The starting design is a 94-residue minibinder that lays its first strand alongside a strand of its target, the preprotein translocase subunit SecB from Bacteroidota.

Target sequence, possibly a single domain: MKKTSPIKFALSHIKTEQFALLEENFSPKKQINLGTGLQFKIDTEKHAIGSFVGVTFEQGKKSFLKIEISCHFKIEEESWKNLINQKTSLINLPKEFLTHIAILTFGTLRGVLFAKTEGTNFNKFILPTMDVASMIEKDETFSLKGDNE

Starting binder: NFFDNDDQDAGLTDPKYLSFAMLPLPDGDIAIIDVSKGPDAYLELFLKIAKKYNAEEKDIEKVKKIVEEAKKNGEFSYEGMDKIEDIYEKMKDQ

Modelled complex:
Amino acid sequence: MKKTSPIKFALSHIKTEQFALLEENFSPKKQINLGTGLQFKIDTEKHAIGSFVGVTFEQGKKSFLKIEISCHFKIEEESWKNLINQKTSLINLPKEFLTHIAILTFGTLRGVLFAKTEGTNFNKFILPTMDVASMIEKDETFSLKGDNE
Amino acid sequence: NFFDNDDQDAGLTDPKYLSFAMLPLPDGDIAIIDVSKGPDAYLELFLKIAKKYNAEEKDIEKVKKIVEEAKKNGEFSYEGMDKIEDIYEKMKDQ
């Protein structure tokens, strides 16, 4: 029986996609609505995947703190080839791999949020722990051909 | 929304979202709930807080109504959340 080979990858860079702190929109001791999001972007030319995560802190439909970052992972060449279905020209990213890089990216977001709010009254707002596996229920499949739908 | 999806891009997955409410407590602590599990999870946490801080029954009934409306609409209204925030402020004075 052949086990699936591990996917070899490396974090190549981190980018702050957006950061906004609007202190005038914050009301102390009122409920804060926090929304988080996760999205991936594959780069089939560079054999890479971007993991994009963000958080918005809101009260009364006004955000007072918003941050989005991305972590970019280069997939090793042999691992990349093993993800491809040659007959269909589709690349399949297993949900376990996606969950792993998403966990790394949420950890990075937590650290960047902490650093960017250091010295402010907002440093106490820590990104909560979350069940990242529940956000990713299936594999993601992409065409290796040029344009998208 | 977090993500800019103005352009079609075959390399993008559909976004996945989670939502939380951070509820300040009268003593300065913060309670966190995952509202993606539905308004009933929010009510359960509120009732624990309401018991701890001796919330008035009329205020508990207001929150129950707000939760029922959120279940019908699939989301909490701003109006409902404003009322819940007022109830938390009131509990702080006890």

Binder residues Lys16, Leu18, Phe20 and Met22 pair backbone to backbone with target Leu38, Thr36, Leu34 and Ile32. The preceding binder loop extends this pairing, while its Phe2 and Phe3 rest on the target's sheet. All structures and binding effects here come from computation rather than measurement. Each trial is compared with the parent sequence, the best design so far.

Problem: What does F2W+D9Y do to the interaction with the target?

Solution: It is predicted to loosen it. Binder Phe2 lies over target Gly35, Gly37 and Gly54, where the absence of side chains leaves room for a ring, while binder Asp9 only grazes target Lys41. Tryptophan may be too large, but the variant cannot be placed reliably, and either mutation could be responsible.

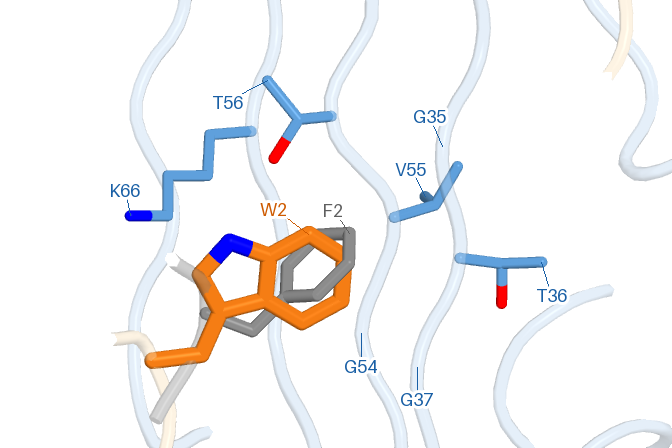
F2W near target Gly35, Thr36, Gly37 and Gly54, with the old side chain gray, the new one orange and target residues blue. Each close-up shows one of several predicted models, with close polar atoms joined by dashes; the text goes by what most predictions agree on, which may be fewer bonds.

Problem: Is Y78V a gain-of-affinity substitution?

Solution: No, predicted affinity is about the same. Tyr78, in the binder's third helix, touches target Gly60 and hydrogen-bonds to the backbone of target Lys61. Valine makes no lasting contact, so those interactions appear dispensable.

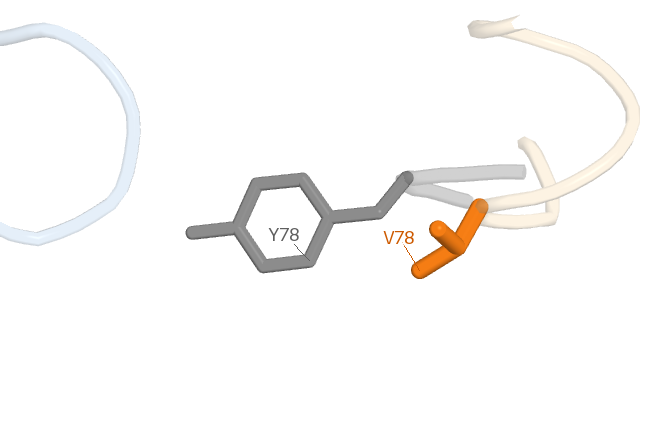
Y78V, with the old binder overlaid on the new pose and no target residue near enough to draw.

Problem: Will D9N let the binder engage the target more strongly?

Solution: No, about as strongly in the model. Like aspartate, asparagine at this loop position only brushes target Lys41, suggesting that the negative charge contributes little.

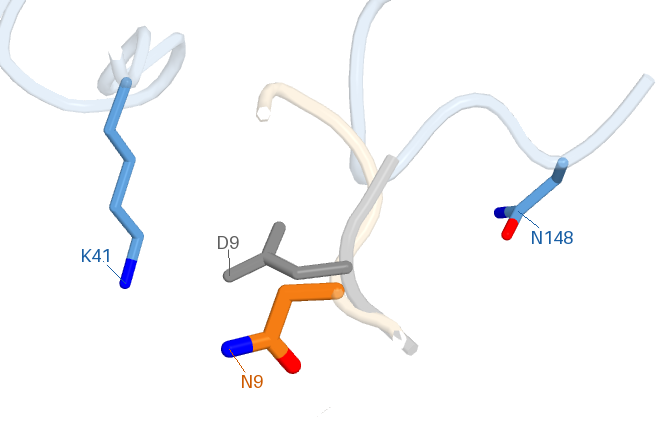
D9N with target Lys41 and Asn148.

Problem: Does D9L+M22H weaken or strengthen the association?

Solution: It is predicted to weaken it greatly, and no reliable pose emerges. In the parent sequence, Met22 nestles against target Ile32, Leu34 and Phe57. Polar histidine probably suits that greasy patch poorly, although leucine at binder position 9 may share the blame.

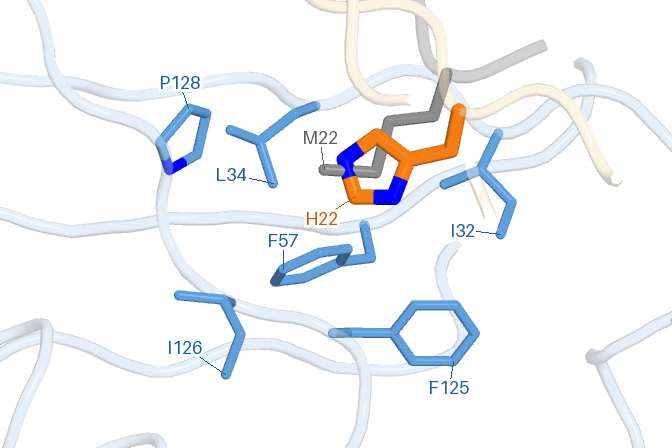
M22H with target Ile32, Leu34, Phe57 and Phe125.

Problem: Does K92L reduce how well the binder holds onto the target?

Solution: No, the predicted hold becomes firmer. Lys92, in the binder's third helix, has no stable contact, whereas leucine rests against target Lys29, and binder Asp93 gains a salt bridge to that same lysine. Removing a positive charge may make the approach easier. K92L joins the parent sequence.

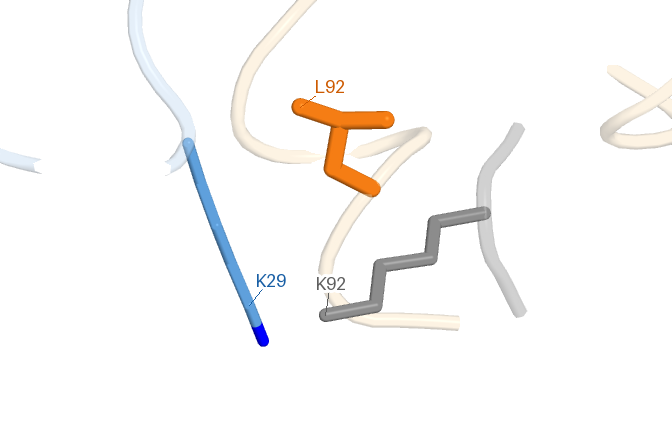
K92L with target Lys29.

Problem: Would Y78D be a gain or a loss for binding?

Solution: Neither, by prediction. Binder Tyr78 now leans on target Lys61, and aspartate trades that packing for a salt bridge. With valine also tolerated, this position seems to have little preference, and tyrosine stays.

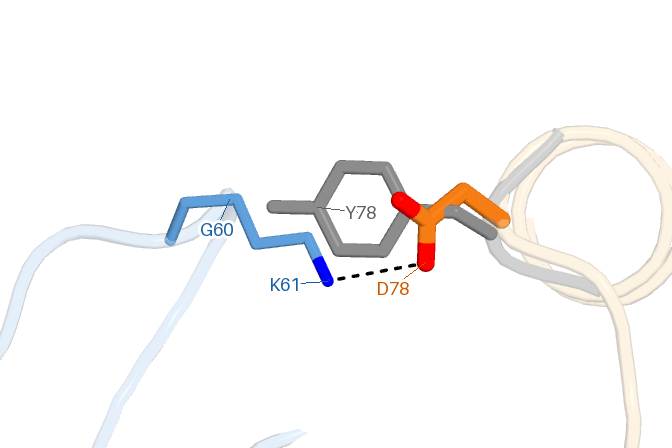
Y78D with target Gly60 and Lys61.

Problem: What does A10I+L23E do to the interaction?

Solution: It loosens the modelled interaction sharply. Beforehand, Ala10 in the binder's loop skims target Phe142, and Leu23 in its first strand touches target Gln31. Added bulk in the loop or charge on the strand could be at fault, but without a trustworthy pose the contacts cannot say.

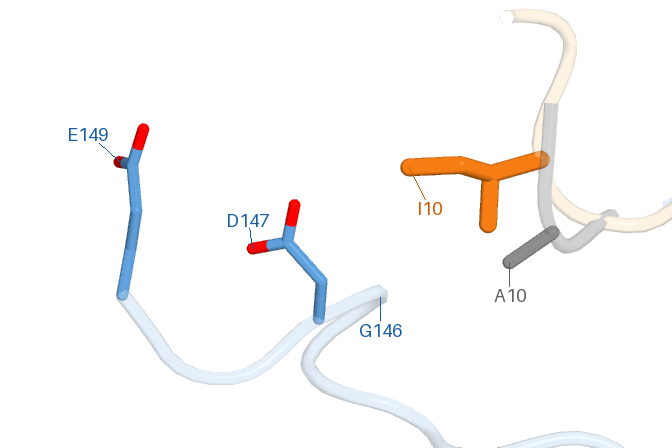
A10I with target Gly146, Asp147 and Glu149.

Problem: Is E85D a gain-of-affinity substitution?

Solution: Yes, computed affinity improves. Glu85, in the binder's third helix, makes only glancing contact with target Gln31 and Asn33. Aspartate settles against target Lys30 and hydrogen-bonds to both the backbone and side chain of Gln31. The charge is the same, so the shorter side chain probably positions it better. Binder Ala21 loses its contact with target Gln31, but E85D is carried forward.

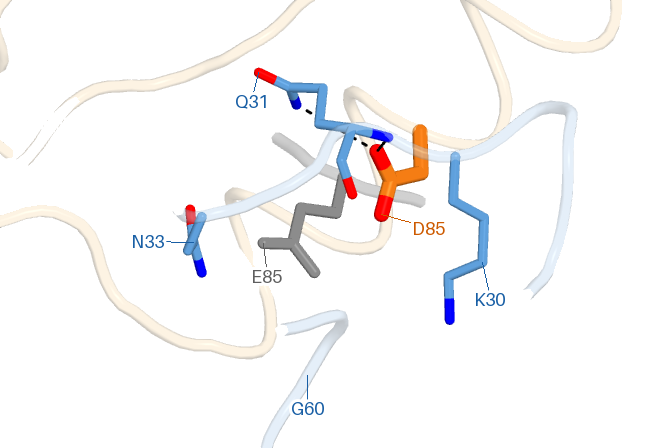
E85D with target Lys30, Gln31, Asn33 and Gly60.

Problem: Will D4K let the binder engage the target more strongly?

Solution: No, it is expected to bind about as strongly. Asp4 in the binder's loop has no regular partner. Lysine reaches target Gln18, and binder Phe3 picks up target Val53, yet these additions bring no clear benefit and the parent sequence stands.

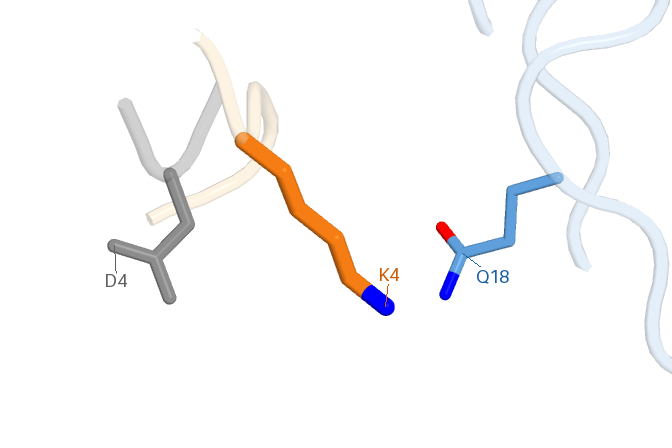
D4K with target Gln18.

Problem: Does L12P weaken or strengthen the association?

Solution: It weakens the predicted association severely. Proline keeps the leucine's contact with target Lys41 and adds Gln39, but neighbouring binder Gly11 loses its backbone hydrogen bond to target Ile42. Farther away, binder Pro24 and Leu92 let go of target Lys30 and Lys29. Proline restricts the backbone and may bend this loop out of its pairing geometry.

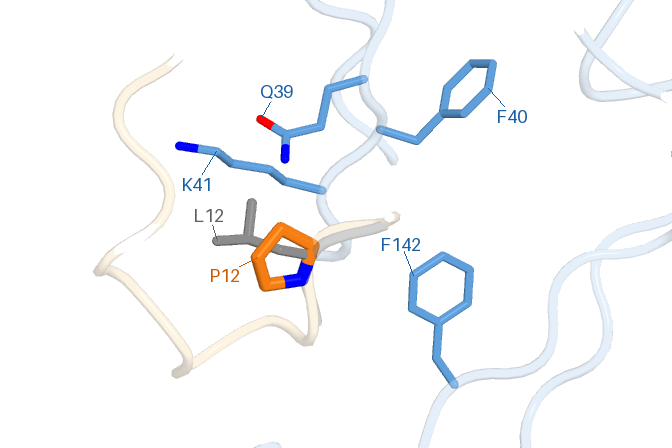
L12P with target Gln39, Phe40, Lys41 and Phe142.

Problem: Does K16F reduce the binder's hold on the target?

Solution: Yes, the computed hold is much reduced. Binder Lys16 pairs with the backbone of target Leu38 and touches Met135. Phenylalanine retains these interactions and adds packing against target Leu38, Phe40 and Ile136, so the contacts do not explain the loss. Extra hydrophobic contact is no guarantee of a better design.

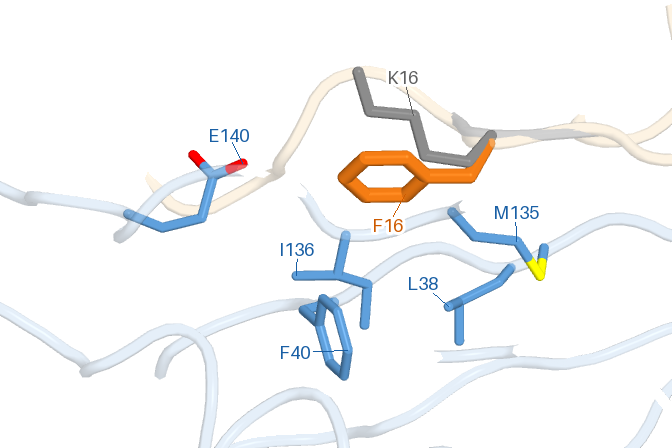
K16F with target Leu38, Phe40, Met135, Ile136 and Glu140.

Problem: Would T13I+L18Q be a gain or a loss for binding?

Solution: A predicted loss. Binder Thr13 hydrogen-bonds through its hydroxyl to the backbone of target Phe40. Isoleucine keeps the backbone pairing but lacks that hydroxyl, and the bonds from binder positions 13 and 5 to target Gln39 also disappear. Binder Gln18 stays against target Met130 and Met135, putting a polar amide where leucine was. New contacts, including a salt bridge from binder Lys16 to target Glu140, do not compensate. Either mutation could account for the result.

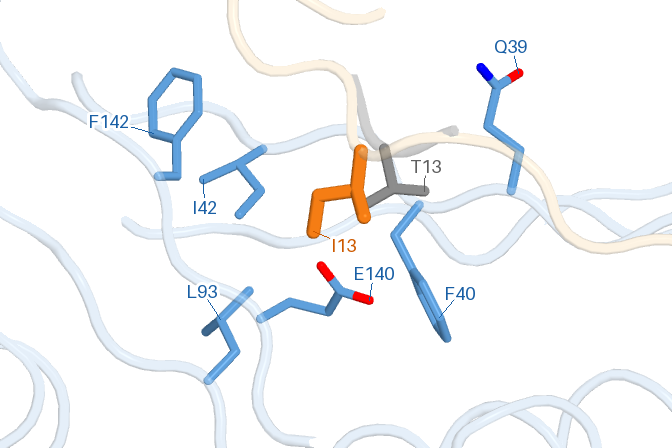
T13I with target Gln39, Phe40, Ile42, Glu140 and Phe142.

Problem: What does P15T do to the interaction?

Solution: Nothing notable; the modelled interaction holds. Proline and threonine both sit at the fringe of target Leu38 and Gln39. Other contacts shift, with binder Tyr17 leaving target Gly37 and binder Leu18 gaining a hydrogen bond to target Thr36, to little net effect.

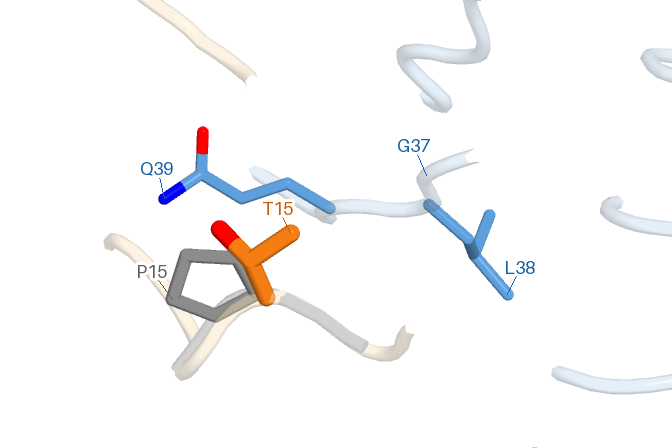
P15T with target Gly37, Leu38 and Gln39.

Problem: Does F20M weaken or strengthen the association?

Solution: It is predicted to weaken it by a wide margin. The ring of binder Phe20 spans target Leu34, Pro128 and Met130. Methionine preserves the backbone pairing and still reaches Pro128 and Met130, but no longer packs against Leu34. A broad, rigid ring seems to fill this site better than a flexible chain.

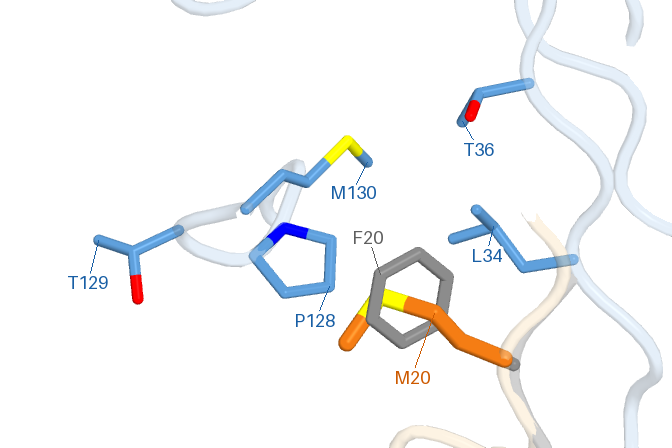
F20M with target Leu34, Pro128 and Met130.

Problem: Will D4K+L45W let the binder engage the target more strongly?

Solution: Yes, more strongly in the prediction, and both mutations are kept. Neither original residue has a persistent target contact. Binder Lys4 now lies against target Glu17 and Gln18 and hydrogen-bonds through its backbone to Glu68, despite the like charge of target Lys15 nearby. Binder Asn1, Phe3 and Asn5 also gain contacts, while Leu23, Pro24 and Asp85 give some up. Trp45, in the binder's first helix, just grazes target Gln31. Since D4K alone is neutral on this parent sequence, L45W appears to make the difference, by itself or together with D4K, though its slight contact does not explain how.

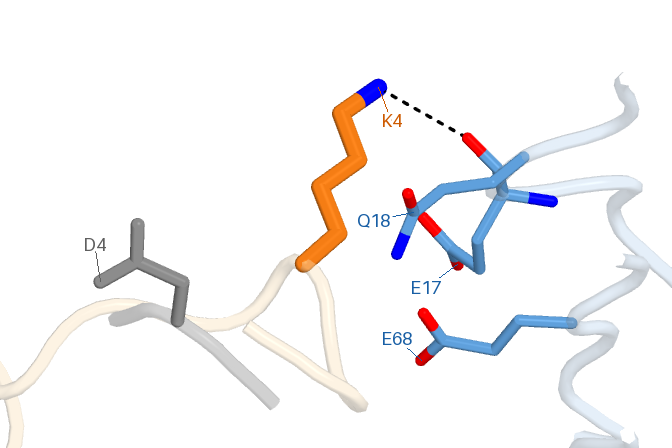
D4K with target Glu17, Gln18 and Glu68, with the old binder overlaid on the new pose.

The best design in the series carries D4K+L45W+E85D+K92L and is predicted to be far better than the start.

Final binder: NFFKNDDQDAGLTDPKYLSFAMLPLPDGDIAIIDVSKGPDAYLEWFLKIAKKYNAEEKDIEKVKKIVEEAKKNGEFSYEGMDKIDDIYEKMLDQ

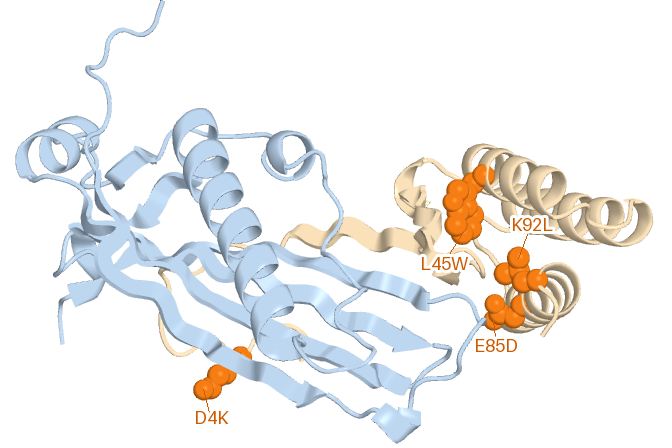
The final complex, with the target pale blue, the binder pale orange and side chains that differ from the start as orange spheres.

The predictions favor a binder that pairs its backbone along the target from Ile32 to Ile42, with an aromatic ring at binder position 20 spanning target Leu34, Pro128 and Met130. They also lean toward hydrophobic Leu18 and Met22, the hydroxyl of Thr13, and Phe2 over the target's glycines, although those binder positions are tested only in paired mutations.

Around that core, they favor a short acid at binder position 85 beside target Gln31, Trp45 in combination with Lys4, and leucine over lysine at 92, even though its contact with target Lys29 does not persist in the final model. Binder positions 15 and 78 tolerate the changes tried. The clearest things to avoid are proline at 12, phenylalanine in place of Lys16, and methionine in place of the ring at 20.